Reading an antibody interface with ribosomal protein uL23

The target was large ribosomal subunit protein uL23 from Nanoarchaeum equitans: MMLLQTEKALRLLEQYNTITILVPREYTKSKIKEFFEKKGYKVKKVNTLITKKGLKKAYVRFKEEGVARKVAEELGGL

The starting binder was an antibody Fv: VH: QVQLVQSGAEVKKPGSSVKVSCKASGGSLDDDSIHWVRQAPGQGLEWIGRIVPIRDTTNYNQKFKGRATITADKSTSTAYMELSSLRSEDTAVYYCARAIINKPGYFDYWGQGTLVTVSS VL: QIQLTQSPSSLSASVGDRVTITCSASSSVLALYWYQQKPGKAPKAWIYYTYLLVSGVPSRFSGSGSGTDYTLTISSLQPEDFATYYCQQNWSVVRTFGGGTKVEIK

Co-folded model of the target and the binder:
Amino acid sequence: MMLLQTEKALRLLEQYNTITILVPREYTKSKIKEFFEKKGYKVKKVNTLITKKGLKKAYVRFKEEGVARKVAEELGGL
Amino acid sequence: QVQLVQSGAEVKKPGSSVKVSCKASGGSLDDDSIHWVRQAPGQGLEWIGRIVPIRDTTNYNQKFKGRATITADKSTSTAYMELSSLRSEDTAVYYCARAIINKPGYFDYWGQGTLVTVSS
Amino acid sequence: QIQLTQSPSSLSASVGDRVTITCSASSSVLALYWYQQKPGKAPKAWIYYTYLLVSGVPSRFSGSGSGTDYTLTISSLQPEDFATYYCQQNWSVVRTFGGGTKVEIK
Repeated sequence: MMLLQTEKALRLLEQYNTITILVPREYTKSKIKEFFEKKGYKVKKVNTLITKKGLKKAYVRFKEEGVARKVAEELGGL
Repeated sequence: QVQLVQSGAEVKKPGSSVKVSCKASGGSLDDDSIHWVRQAPGQGLEWIGRIVPIRDTTNYNQKFKGRATITADKSTSTAYMELSSLRSEDTAVYYCARAIINKPGYFDYWGQGTLVTVSS
Repeated sequence: QIQLTQSPSSLSASVGDRVTITCSASSSVLALYWYQQKPGKAPKAWIYYTYLLVSGVPSRFSGSGSGTDYTLTISSLQPEDFATYYCQQNWSVVRTFGGGTKVEIK
């Protein structure tokens, strides 16, 4: 599942309206933002880091409250 | 380590229903989603739906809306898929498959498959 | 639902050939997965997150792509690579598979 549901990821979801996802390393912050906004979700901020396996971990914070939970459910989380 | 064991082959008449079981052995369903995928003879893979047993949540391919019902019994570590109003084109091998929450999300374990034949 | 179109539907190639299979999505996804299936067997996960090999998959296999267009490549085809390969998206909870590509050895 692209959605991470670790203890930290769930805390960010509940407290900071933020999902944690793994994507291929080629995706930029702006492309990740564009992807979610084309799906109809207003994005406040995207932060990324490269994992040891060469994937990109992305923290996607949404503008509207409750959207992170809605997106997580649509991805098959929660 | 984990194995998914499915119920045996079935022959059904058009208009009837079939219920296929999928038992997980060597583990629990607490961290899993169980998916159902079918394959008609000589054809490709078709996703039917999934259940997350710990949350009792289900999602279905729209093609099967109203005909497929996926359930799970956590006490026996068994998932079920029931398909109603069977037609000849529902003849297929039906697989259950597991994906682990917080893992890459590919289907890492598959049941052996259950052949369902729908004929008059 | 996101539709996946694989090309070609089948191919014949010799041992040692470079083989490329394509998968196109009807709308953008963030990553693509690949499965190998041999006759009479359940599918096996093969490539995940577009380019990562599942444990035990030979290094002659590779994956690439982004957006809507993805590929699986076998750099030097071997007899054991005779199989059907399926792409899969799991961006949404509703999963979809490509139609498959049957690889036959001449």

The site included the target's N-terminal residues M1 to T6, a strand and loop from I21 to Y27, helix residues F35 and K39, strand residue L55, and the C-terminal stretch from E73 to L78. Binder residues are marked heavy-chain or light-chain, and unmarked residues are the target's. Numbering is sequential along each chain. All structures were modelled, and every binding outcome was predicted from them rather than measured.

Trial 1 made the substitution light-chain Y49W, at a CDR-L2 tyrosine resting on L22 and L55. Computed binding went down. Tryptophan additionally reached M2, V23 and P24, so contact was not lacking; its rigid bulk may have suited this hydrophobic patch poorly.

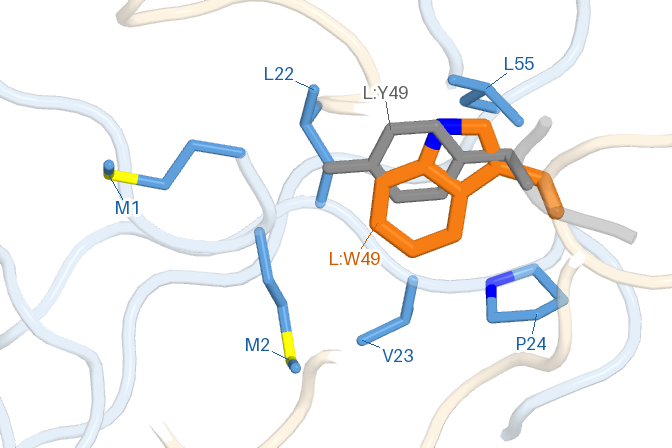
Light-chain Y49W is shown with the old side chain gray, the new one orange, and target residues including L22 and L55 blue. Each close-up shows one of several predicted models, with close polar atoms joined by dashes; only those that persist from model to model count as bonds in the text.

Trial 2 tested light-chain V93A in CDR-L3, where valine touched G76 and shared a backbone hydrogen bond with E74. Computed binding went up, making this the best design so far. Alanine kept the bond and gave up the G76 contact, suggesting that a small side chain let the backbones meet more comfortably.

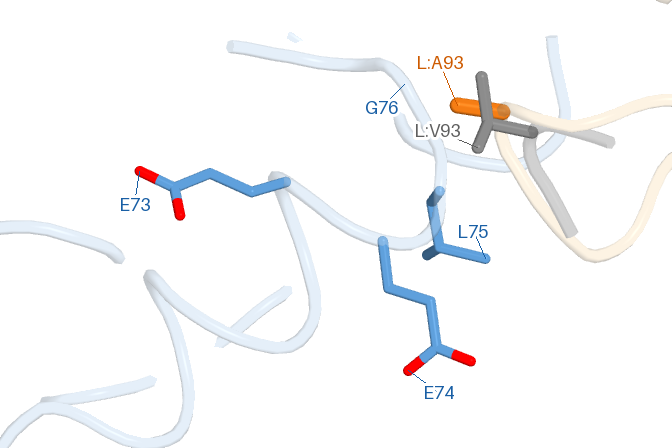
Light-chain V93A is shown beside E74 and G76.

Trial 3 combined heavy-chain G105D, at a glycine without steady contact, and light-chain V29I, at a valine grazing Y27 and F35. Computed binding held level, and neither was kept. Aspartate met M2 while isoleucine remained marginal, and contacts gained elsewhere may have balanced those lost.

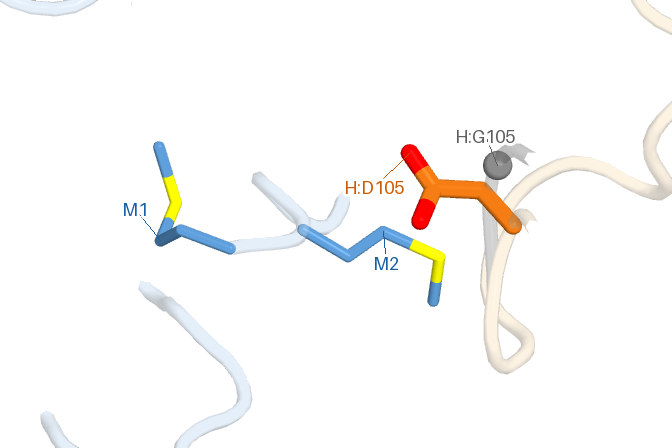
Heavy-chain G105D is shown with M1 and M2.

Trial 4 paired heavy-chain I101T with light-chain A93N. The isoleucine had touched Q5, and the alanine had bonded to the E74 backbone. Computed binding fell. Asparagine kept that bond and leaned on E74, but threonine only skimmed M1 and Q5. Either looser packing at Q5 or added bulk beside E74 could have been responsible.

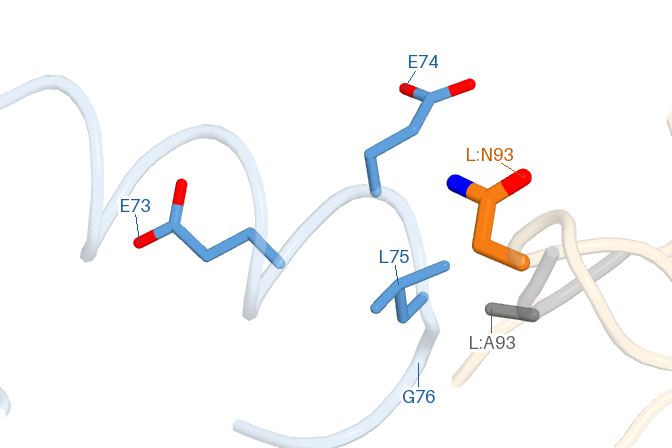
Light-chain A93N is shown against E73 to G76.

In trial 5, heavy-chain T57W replaced a CDR-H2 threonine lying against L78. This lowered computed binding. Tryptophan merely brushed Q5, G77 and L78, so the large ring apparently failed to settle against the target's tail.

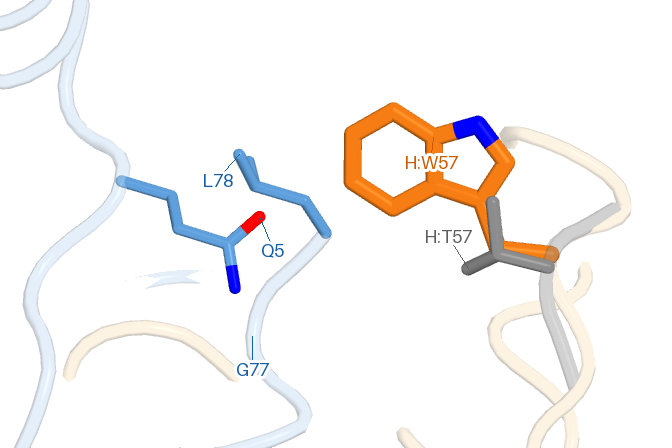
Heavy-chain T57W is shown near Q5, G77 and L78, with the old binder laid onto the new pose.

Trial 6 joined heavy-chain R50T to light-chain Y49W. The arginine had hydrogen-bonded to the G76 backbone, and the tyrosine to the L22 backbone within its hydrophobic patch. Computed binding dropped sharply. Threonine made no steady contact, and tryptophan touched only L22 and L55. Tryptophan alone had cost less in trial 1, hinting that the arginine's reach mattered too.

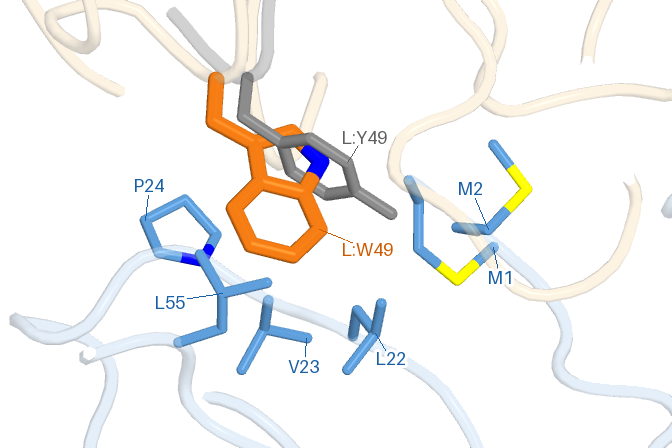
Light-chain Y49W is shown with L22, V23, P24 and L55.

Trial 7 introduced heavy-chain V52I and light-chain V29I. The first valine had no steady partner, and the second grazed Y27 and F35. Computed binding rose slightly, and both were carried forward. Each isoleucine made only glancing contact, but heavy-chain R55 and N102 gained hydrogen bonds to the backbones of Q5 and T6, respectively, so the benefit may have been indirect.

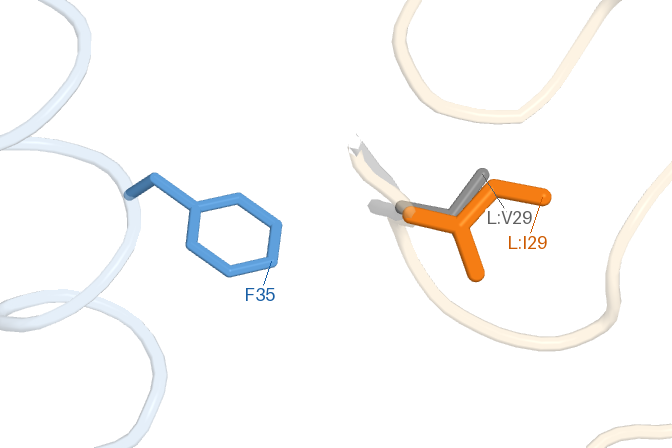
Light-chain V29I is shown near F35.

Trial 8 tried heavy-chain T57R, where threonine now just skimmed G77 and L78, with light-chain L32I, at a leucine without steady contact. Computed binding went down. Arginine formed a salt bridge with E73, and isoleucine stayed off the target. Heavy-chain R55 and N102 lost their bonds to Q5, which perhaps outweighed the new charge pair.

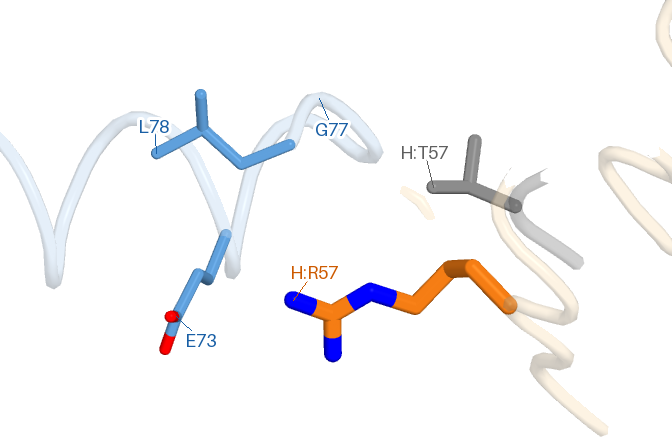
Heavy-chain T57R is shown with E73, G77 and L78.

Trial 9 made heavy-chain S28F, at a serine with no steady partner, and light-chain Y51H, at a tyrosine that touched P24 and hydrogen-bonded to R25. Computed binding barely moved, and the pair was dropped. Phenylalanine found no partner either, and histidine only brushed P24 and E26. The bonds to R25 seemed dispensable, or were offset by new packing elsewhere.

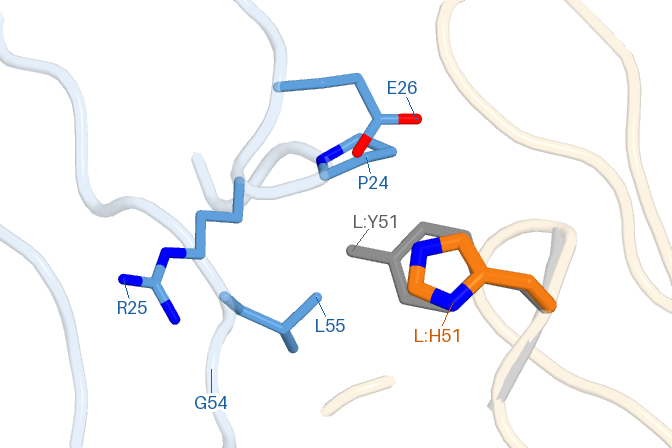
Light-chain Y51H is shown beside P24, R25 and E26.

Trial 10 combined light-chain L30V and W91L. The leucine had touched M2, Y27 and F35, and the tryptophan F35, F36, K39 and L75. Computed binding fell steeply, and the binder could not be placed reliably. Shrinking both side chains probably removed important hydrophobic cover around F35, although their shares could not be separated.

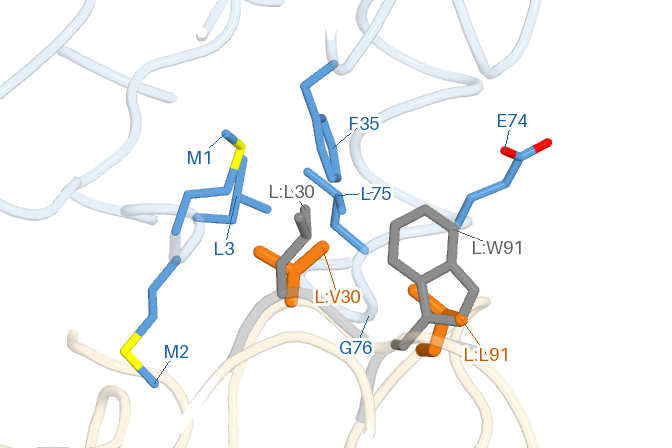
Light-chain L30V and W91L are shown near M2, F35 and L75, with the old binder laid onto the new pose.

Trial 11 brought light-chain Y49M and N90V. The tyrosine had covered M2, L22, V23, P24 and L55 and bonded to the L22 backbone, while the asparagine grazed M1, M2 and L75. Computed binding went up, and this became the best design so far. Methionine covered the same patch without the hydrogen bond, and valine settled against M2. A flexible chain and a less polar neighbour plausibly suited this greasy surface.

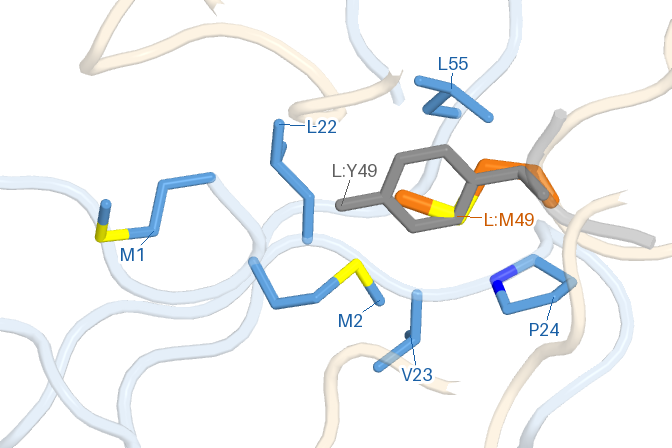
Light-chain Y49M is shown over M2, L22, V23, P24 and L55.

Trial 12 coupled heavy-chain T57R, at the threonine against L78, with light-chain M49Y, at the methionine on that patch. The pair reduced computed binding. Arginine bonded to the backbones of E73 and G77, and tyrosine regained its L22 bond, but heavy-chain N102 let go of T6. The new hydrogen bonds apparently did not repay what was lost.

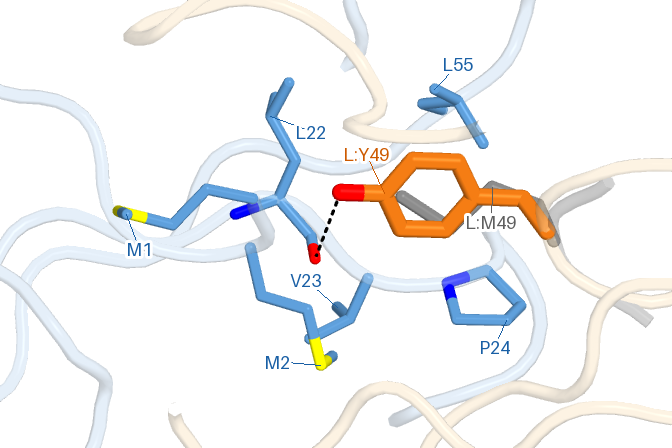
Light-chain M49Y is shown with M2, L22 and L55.

Trial 13 tested heavy-chain T57F, again at the L78 contact, with light-chain L30I, whose leucine touched V23, Y27 and F35. Computed binding was about unchanged, and neither was retained. Phenylalanine still met L78, and isoleucine kept the leucine's partners while adding M1, so each seemed an adequate stand-in.

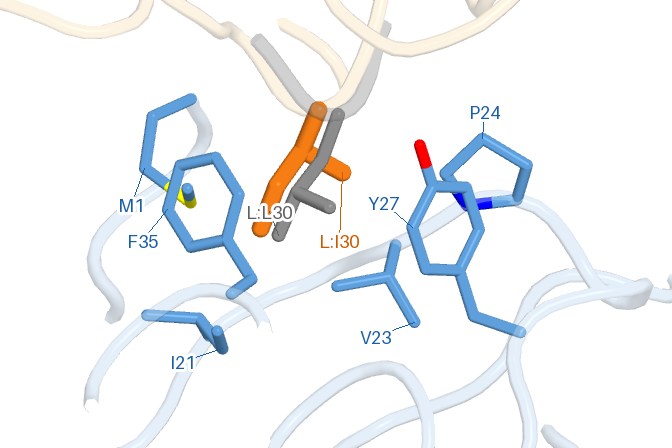
Light-chain L30I is shown among V23, Y27 and F35.

Trial 14 made light-chain M49V, on the patch around L22, and light-chain A93Y, at the backbone link to E74. A large fall in computed binding followed. Valine no longer reached L22 or V23, and tyrosine lay on G76 without the E74 bond. Too little length at one position, too much bulk at the other, or both could explain it.

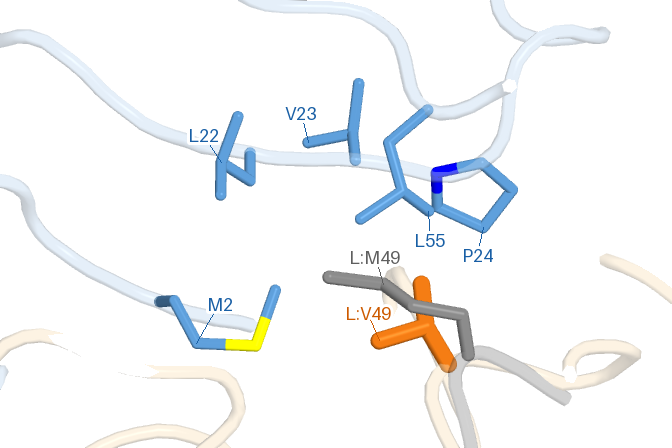
Light-chain M49V is shown with L22, V23, P24 and L55.

In trial 15, light-chain L30Y alone replaced the leucine nestled among V23, Y27 and F35. Computed binding went far down, leaving no trustworthy model of the complex. A site that had accepted isoleucine probably lacked room for a ring with a polar tip.

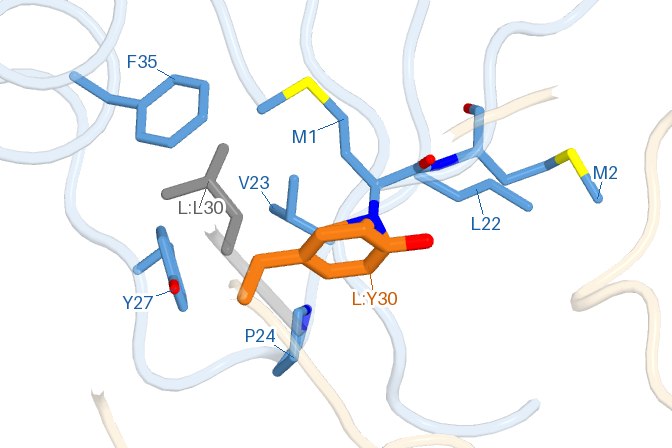
Light-chain L30Y is shown near V23, Y27 and F35.

Trial 16 tested light-chain M49Y by itself, replacing the methionine that spanned M2, L22, V23, P24 and L55. Computed binding declined. Tyrosine touched the same residues and added its L22 hydrogen bond. This isolated a real preference in the predictions for methionine, likely because it could mould itself to the surface.

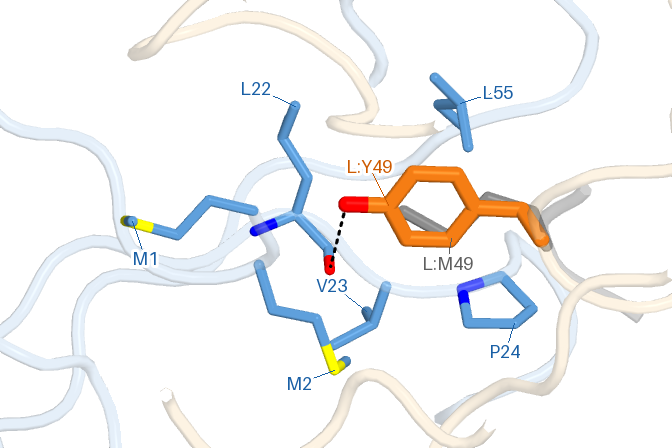
Light-chain M49Y is shown over M2, L22, V23, P24 and L55.

Trial 17 replaced the same methionine, on the same patch, through light-chain M49W. Computed binding dropped a long way. Tryptophan kept those partners, but light-chain V90 lost M2 and heavy-chain N102 lost T6, as though the larger ring had nudged the rest of the interface.

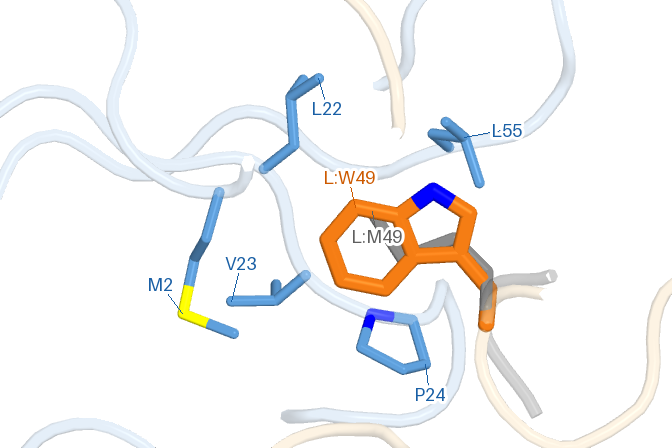
Light-chain M49W is shown with M2, L22 and L55.

Trial 18 paired light-chain M49Y on that patch with heavy-chain P104D, at a CDR-H3 proline lightly touching M1, M2, L22 and L55. Computed binding stayed about level, so the best design so far stood. Tyrosine touched L22, V23 and L55, while aspartate formed a salt bridge with K53. Since the tyrosine alone had been harmful, that charge pair probably compensated.

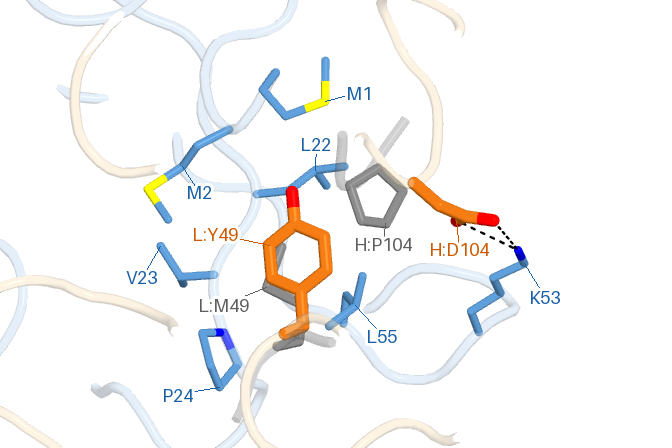
Light-chain M49Y and heavy-chain P104D are shown with L22, K53 and L55.

Trial 19 made heavy-chain S33M, at a CDR-H1 serine lacking steady contact. Computed binding showed no clear change, and the substitution was left out. The new methionine reached M1 while light-chain M49 lost M2, perhaps an even trade.

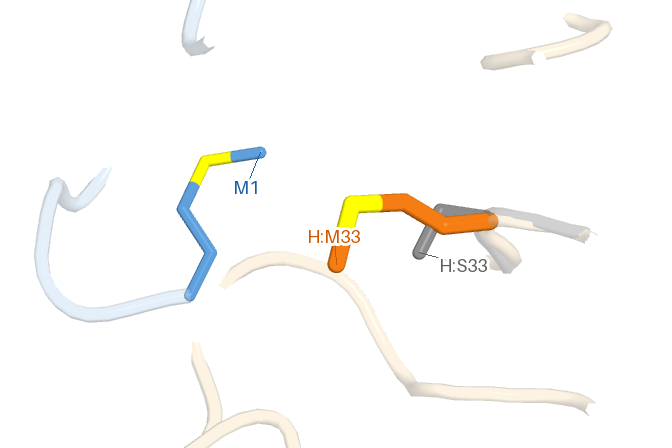
Heavy-chain S33M is shown beside M1.

The best design overall came from trial 11 and carried heavy-chain V52I with light-chain V29I, Y49M, N90V and V93A. Its computed binding was far above the start, and its interface was predicted with confidence.

Its sequence was: VH: QVQLVQSGAEVKKPGSSVKVSCKASGGSLDDDSIHWVRQAPGQGLEWIGRIIPIRDTTNYNQKFKGRATITADKSTSTAYMELSSLRSEDTAVYYCARAIINKPGYFDYWGQGTLVTVSS VL: QIQLTQSPSSLSASVGDRVTITCSASSSILALYWYQQKPGKAPKAWIYMTYLLVSGVPSRFSGSGSGTDYTLTISSLQPEDFATYYCQQVWSAVRTFGGGTKVEIK

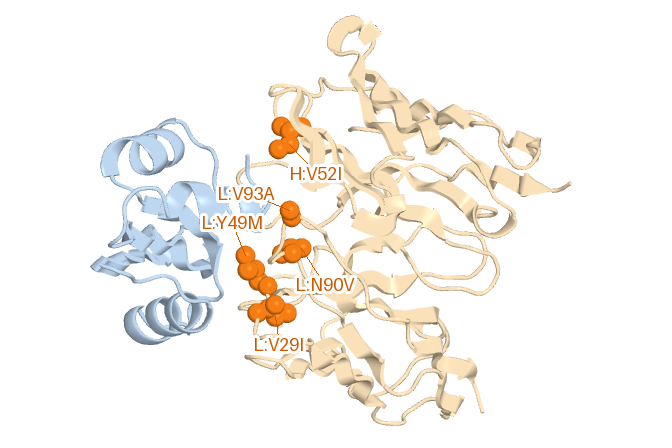
The final complex is shown with the target pale blue, the binder pale orange, and side chains differing from the start as orange spheres.

For this target, the predictions favored closely fitted hydrophobic side chains. At light-chain 49, flexible methionine across M2, L22, V23, P24 and L55 outdid tyrosine and especially tryptophan, with light-chain V90 also resting on M2. Around F35, they favored leucine or isoleucine at light-chain 30 together with light-chain W91. Light-chain 93 did best as a small alanine whose backbone bonded to E74.

The heavy chain supplied polar anchors, with heavy-chain R50 bonding to G76, heavy-chain R55 to Q5, heavy-chain N102 to Q5 and T6, and heavy-chain K103 to M1. An aspartate at heavy-chain 104, facing K53, looked useful but was never tried alongside light-chain M49. The predictions argued against tyrosine at light-chain 30, tryptophan at heavy-chain 57, and shrinking light-chain 30 and 91 together. An extra hydrogen bond or salt bridge did not reliably raise computed binding, and fit appeared to matter more.